Binder design against a Tremellomycetes glutathione peroxidase

A cysteine in a surface loop is the landmark of this site on our target, a glutathione peroxidase from Tremellomycetes. The binder is a helical miniprotein of 83 residues. All structures here are computed, as are the effects on binding inferred from them; nothing is measured.

Target sequence: MSDIYSFKVQLPKGELDLAPYKTNGKDLLFVNVASKCGLTPQYKDLQALQDKDGDKLQIIGFPCNQFKNQEPGSDEEIQSFCQVNYGVTFPIAKKGDVNGPDTQPIWKYLKAHAEPPVENIDWNFSKFLVKDGKITWFPAKTSKVVSSYYPDSGRGRGRADRQSDVAAKL

Starting binder: QSPEEIVEAELEAIKNGGDIDVLMQAIVAVLDAKDAENPDIDKDDFYEAFQELHNLIPGNEEEPTQEELDAKIEALKEAMKKL

The predicted pose of the binder on its target:
């Protein structure tokens, strides 16, 4: 019976309560991440999106070691890696599972309530956008398609065009 | 030596057991240069090509054939030209 905003994200030091995001005008982007992946440079794209659209969007990274053991470090090592190598400023959660019997409750919710539902996360850097009462999944390889949901006056295509494009690819 | 030339040299080294971390640093330098030229650049095909190559590098159960490795290296070089 809970919605996505009833969850609290466990951080290495403390937690991030999602309840304020129900009414504060910011969408949520949940990304499972890894430090030793070919897609790890996507941290640059995610940080650029956070810098550009942080008034409308909060990105939250979820380290996960389930994809070829590409996130072996401690929570503290992962925090340092993201900040030092990629300048990440958005919250990075404690490491946890996104597939299998020990899947974090928030990831069970995201997979079950995406439109369409996602049975298994495909790889590192899969993304769920929570926007306008809808949860949309984006495949691991996508680095720029989410930004089309946040155009400015001088920069891009409208949200409908991008959302339609993503739906066709899924 | 351009960032692209460094990547190509490290790709040759990978064929002979080269250091994946050195290749990653060179890849990041290419992406940084391209972002500086065009912040709206679409990197998705490049990421897919690099991910496919990265998945072949030792640390999994199977060693790639030379043909598999060469094919992914060439696909990455082609994707890099399109950045």
């Amino acid at each position: 019976m809970s919605d996505i905003y009833s969850f609290k994200v466990q951080l290495p030091k403390g937690e991030l309560d999602l309840a304020p995001y129900k009414t504060n005008g910011k969408d949520l982007l949940f990304v499972n991440v890894a430090s030793k992946c070919g897609l790890t440079p996507q941290y640059k794209d995610l940080q650029a999106l956070q810098d550009k659209d942080g008034d409308k969007l909060q990105i939250i990274g979820f380290p996960c070691n389930q994809f070829k053991n590409q996130e072996p470090g401690s929570d503290e090592e992962i925090q340092s890696f993201c900040q030092v190598n990629y300048g990440v400023t958005f919250p990075i959660a404690k490491k946890g599972d996104v597939n299998g019997p020990d899947t974090q409750p928030i990831w069970k919710y995201l997979k079950a309530h995406a439109e369409p539902p996602v049975e298994n996360i495909d790889w590192n850097f899969s993304k769920f956008l929570v926007k306008d009462g809808k949860i949309t999944w984006f495949p691991a390889k996508t680095s720029k398609v989410v930004s089309s949901y946040y155009p400015d006056s001088g920069r891009g295509r409208g949200r409908a065009d991008r959302q339609s494009d993503v739906a066709a690819k899924l | 030596q351009s960032p692209e030339e460094i990547v190509e040299a490290e790709l040759e080294a990978i064929k002979n057991g080269g250091d994946i971390d050195v290749l990653m640093q060179a890849i990041v330098a290419v992406l940084d240069a391209k972002d500086a030229e065009n912040p709206d650049i679409d990197k998705d095909d490049f990421y897919e090509a690099f991910q496919e190559l990265h998945n072949l590098i030792p640390g999994n159960e199977e060693e790639p054939t030379q043909e598999e490795l060469d094919a992914k290296i060439e696909a990455l070089k082609e994707a890099m030209k399109k950045l």

The cysteine is the target's C37. The binder lays its third helix across this loop, with its second helix alongside. Each round changes the parent, meaning the best design so far, and changes always refer to binder residues.

Round 1. We begin with D44G in helix 3. The aspartate rests against target T142 and hydrogen-bonds to S143, including its backbone. The D44G variant should bind less tightly than the parent and is dropped. Glycine makes no lasting contact, the pose shifts, and binder E48 loses its salt bridge to target K141. The aspartate probably anchors this end of the helix.

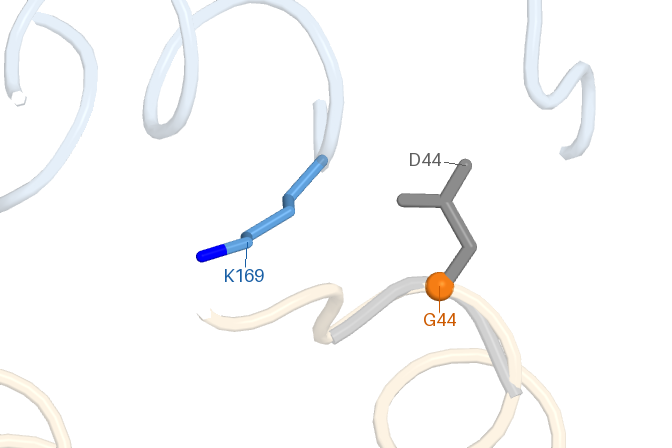
D44G near target K169, with the old binder laid onto the new pose; close-ups show old side chains gray, new ones orange and target residues blue. Dashes in these pictures mark polar contacts in a single prediction; only those that persist from model to model count as bonds in the text.

Round 2. Q51D shortens a helix 3 glutamine that lies against target L39 and W123. The predicted affinity gain is large, and this variant becomes the parent. D51 keeps both contacts, meets G38, and hydrogen-bonds to the G38 backbone and W123. Binder N55 also gains a hydrogen bond to target Q70. A short carboxylate seems well placed to accept bonds from both loops.

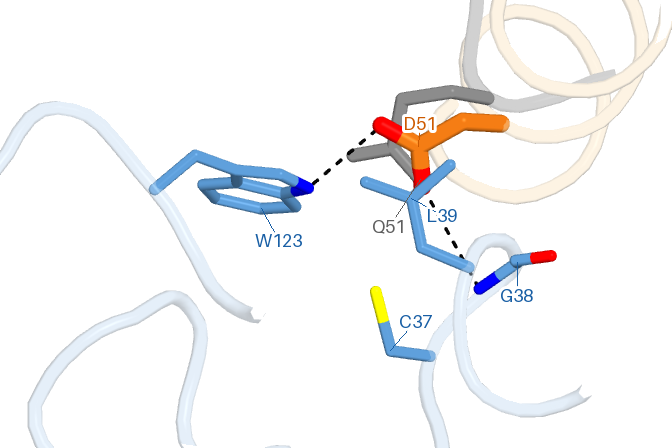
Q51D with target C37, G38, L39 and W123.

Round 3. D32E lengthens a helix 2 residue that forms a salt bridge with target K44. Versus the parent, D32E is predicted to bind about equally well, so D32 stays. Glutamate makes the same bridge, the flexible lysine presumably accommodating either length.

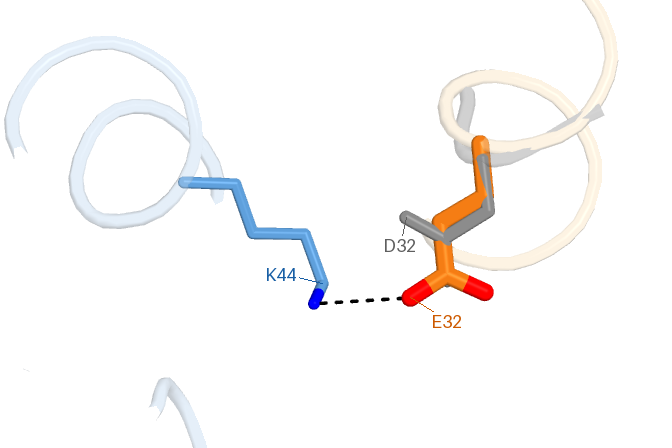
D32E with target K44.

Round 4. D32H and D51S replace the partner of target K44 and the aspartate bonded to target G38 and W123. This variant should bind far less tightly and is discarded. The pose moves, H32 has no steady partner, and S51 touches only L39. Serine is probably too short to bridge the loops, though either change could contribute.

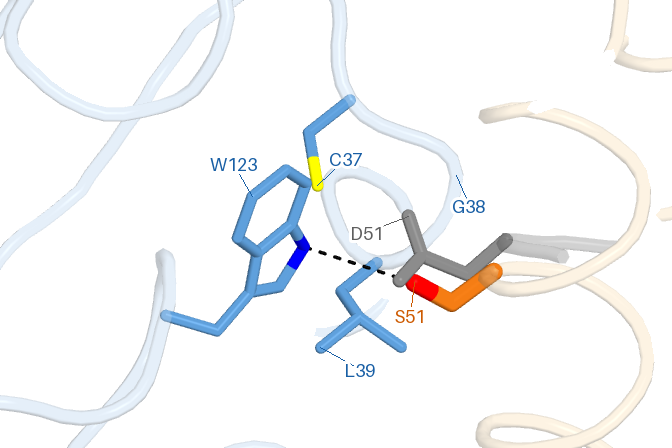
D51S with target C37, G38, L39 and W123.

Round 5. H54W and P58Y both fall in helix 3, where the histidine contacts target C37 and G38 and the proline has no regular partner. The prediction is an affinity gain, and both changes enter the parent. W54 covers K36, C37 and G38 and hydrogen-bonds to the K36 backbone, while Y58 makes no steady contact. The broader ring is a plausible cause, but replacing proline could also help the helix.

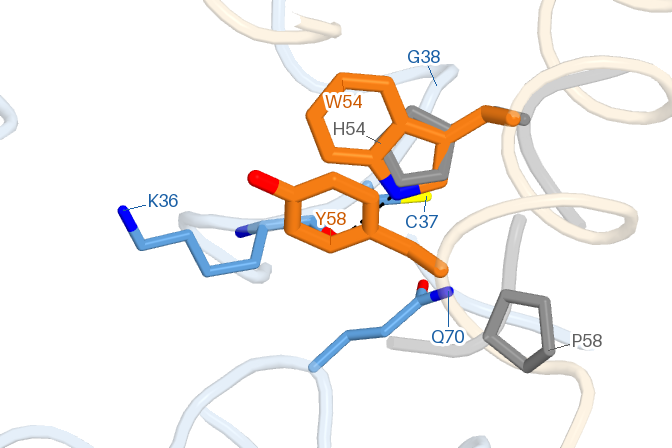
H54W and P58Y with target K36, C37, G38 and Q70.

Round 6. E48D and N55A shorten two helix 3 residues. E48 forms a salt bridge with target K141, while N55 bonds to target Q70 and now leans on W123. Against the parent, the pair is predicted to bind far worse and is set aside. D48 touches K141 without the bridge, and A55 only grazes K68. The lost asparagine contacts may matter, but the two effects are not separated.

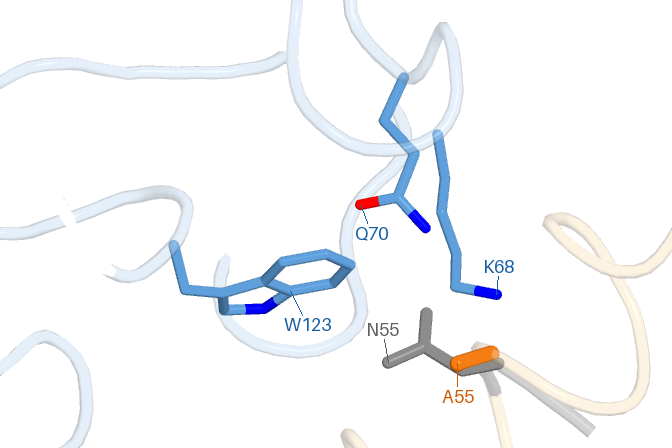
N55A with target K68, Q70 and W123.

Round 7. M24I and D32W alter helix 2, whose methionine rests on target P41 and whose aspartate pairs with K44. The variant should bind much more weakly, so the parent stands. I24 just brushes target Y86, W32 meets K44 without a salt bridge, and binder V28 also leaves P41. Poorer hydrophobic cover of that proline is one possible explanation.

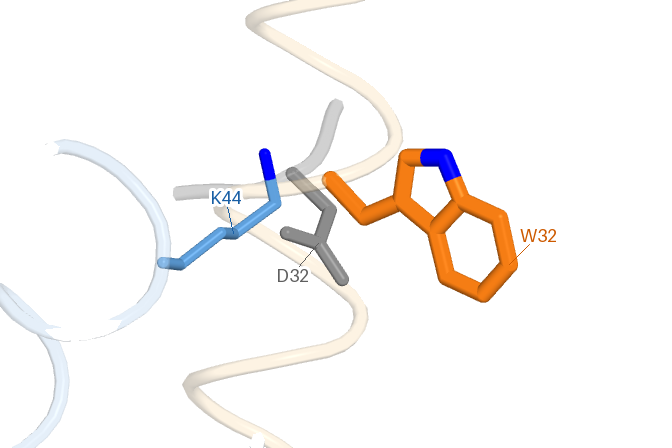
D32W with target K44.

Round 8. D51T and N55Q change the residues that hydrogen-bond to target G38, W123 and Q70. Predicted affinity falls steeply, and neither is kept. The binder cannot be placed with confidence, so there are no new contacts to interpret. This polar network may demand exact side-chain lengths and shapes.

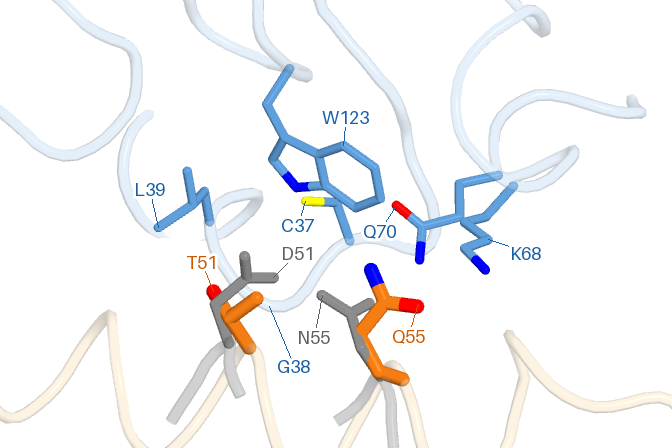
D51T and N55Q with target C37, G38, L39, K68, Q70 and W123.

Round 9. Y47W accompanies D51V. In helix 3, the tyrosine lies against target L39, P41, Q42 and D45 and hydrogen-bonds to D45; the aspartate bridges G38 and W123. Compared with the parent, modelled binding is far worse, and the pair is rejected. The binder adopts a different pose, with W47 on target E115 and P116 and V51 on P116. Losing both sets of hydrogen bonds may leave too little to specify the original site.

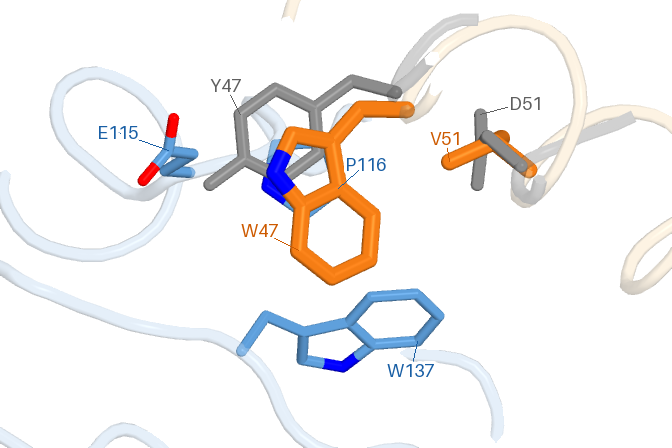
Y47W and D51V with target E115, P116 and W137, the old binder laid onto the new pose.

Round 10. D40W changes a loop aspartate that pairs with target R155 but sits near the like-charged D152. The D40W variant should bind about as well as the parent, which is retained. W40 settles on target A48. Target K44 gains a salt bridge from binder D35 while losing packing from V28 and D32. These exchanges may roughly cancel.

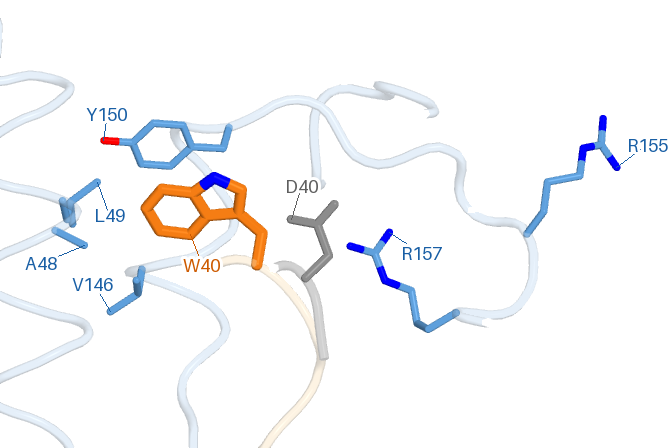
D40W with target A48, L49, V146, Y150, R155 and R157.

Round 11. M24N replaces the methionine on target P41, and P39G a loop proline with no steady contact in the parent. A loss of affinity is predicted, so both are dropped. N24 hydrogen-bonds to target Y86, binder D21 pairs with target K36, and G39 finds no partner. The new polar contacts may not repay the packing on P41, or glycine may loosen the loop.

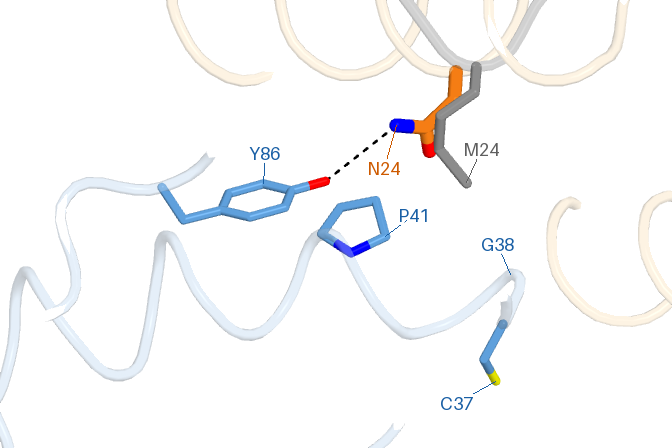
M24N with target C37, G38, P41 and Y86.

Round 12. D32S and F50W alter the partner of target K44 and a helix 3 ring lying on target G38. Versus the parent, expected binding is about equal, and neither is adopted. S32 scarcely reaches K44, W50 stays on G38 and bonds to its backbone, and binder Y47 gains a bond to the backbone of target Q42. Either the salt bridge matters little or the new bonds compensate.

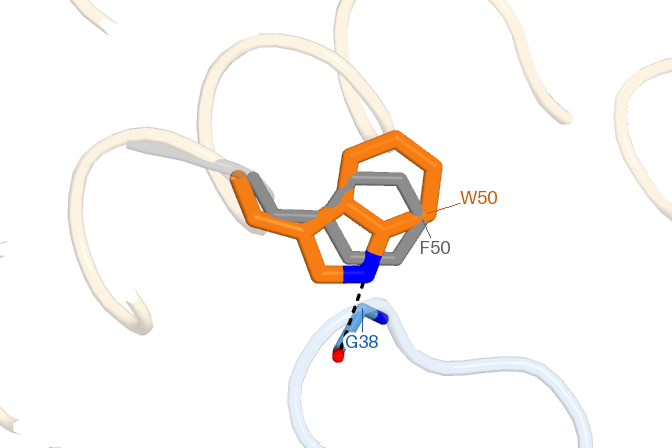
F50W with target G38.

Round 13. D40E lengthens the loop aspartate beside target D152 and R155. This variant should match the parent in affinity, and D40 stays. E40 loses the R155 bridge and hardly touches D152. Attraction and repulsion may fade together, or this edge may simply contribute little.

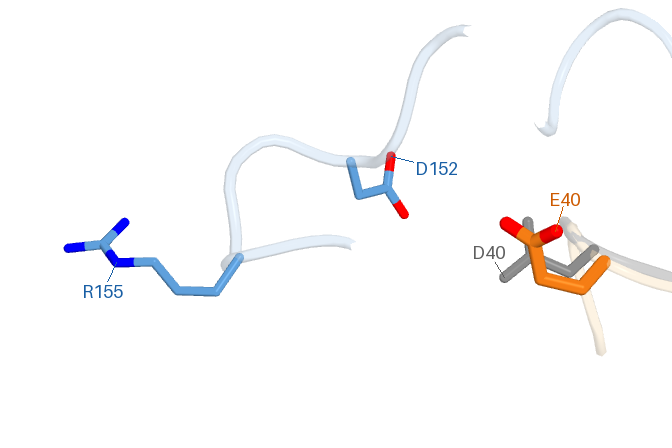
D40E with target D152 and R155.

Round 14. E48Q neutralizes the glutamate that packs and pairs with target K141. Predicted affinity is essentially level, so the parent is kept. Q48 still lies against the lysine without a salt bridge. The charge thus seems dispensable, which points to N55A, or the shortening at position 48, in round 6.

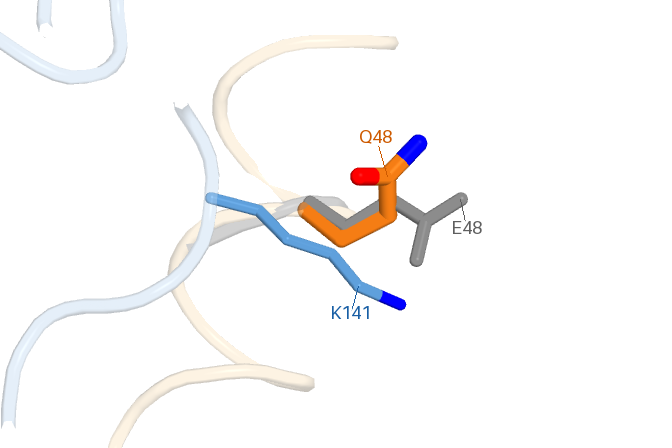
E48Q with target K141.

Round 15. F50R replaces the ring on target G38, and G59A a helix 3 glycine with no steady target contact. Relative to the parent, the pair is predicted to bind far worse and is discarded. No reliable pose emerges. Arginine may be a poor substitute for a flat ring against glycine, although alanine could also disturb the end of the helix.

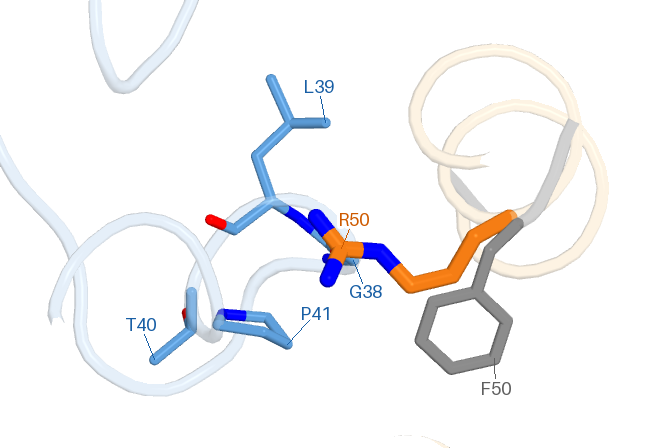
F50R with target G38, L39, T40 and P41, the variant laid onto the earlier pose.

Round 16. D35N neutralizes a helix 2 aspartate close to target D45, while D51S replaces the link to target G38 and W123. The variant should bind less tightly and is not kept. N35 barely meets D45, and S51 again contacts only L39. Since easing repulsion would ordinarily help, the lost D51 bonds are the likelier cause.

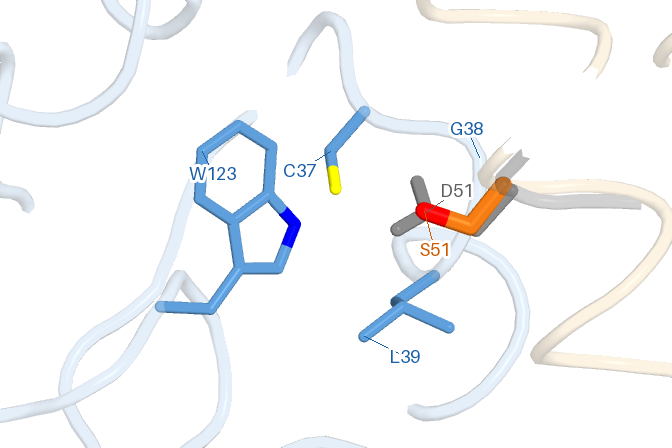
D51S with target C37, G38, L39 and W123.

Round 17. Y47S and N55M replace the ring spanning target L39, P41, Q42 and D45 and the amide bonded to Q70. The predicted affinity loss is large, and the parent remains. No trustworthy pose is found. Serine cannot fill the tyrosine's space and methionine lacks the amide, so either could be responsible.

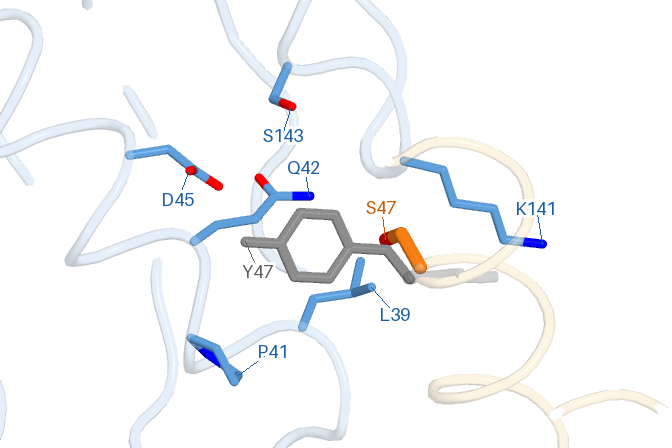
Y47S with target L39, P41, Q42, D45, K141 and S143, the variant laid onto the earlier pose.

The best design comes from round 5 and carries Q51D, H54W and P58Y. It is predicted to bind far better than the start, with a confidently modelled interface.

Final binder: QSPEEIVEAELEAIKNGGDIDVLMQAIVAVLDAKDAENPDIDKDDFYEAFDELWNLIYGNEEEPTQEELDAKIEALKEAMKKL

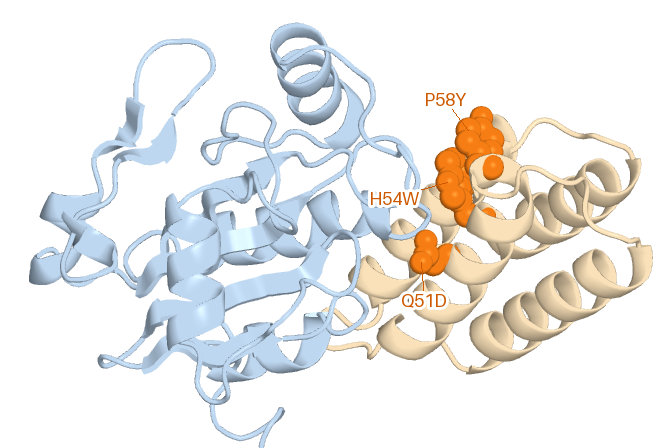
The final complex, target pale blue and binder pale orange, with side chains that differ from the start as orange spheres.

For this target, the predictions favor an interface carried by helix 3. The clearest preferences, each tested alone, are aspartate over glutamine at binder position 51, bonding to target G38 and W123, and aspartate over glycine at 44, bonding to S143. Paired changes suggest aromatic rings at 47, 50 and 54: tyrosine reaching target D45, phenylalanine or tryptophan on G38, and tryptophan over the cysteine loop, tested only alongside Y58. They also support asparagine at 55 for target Q70 and methionine at 24 for P41.

The outer salt bridges look more negotiable, since binder position 32 accepts glutamate, 40 accepts glutamate or tryptophan, and 48 accepts glutamine, all without predicted gain. The computations argue against glycine at 44 and, less directly, against serine, threonine or valine at 51, arginine at 50, bulky rings at 32, and replacing Y47 or N55.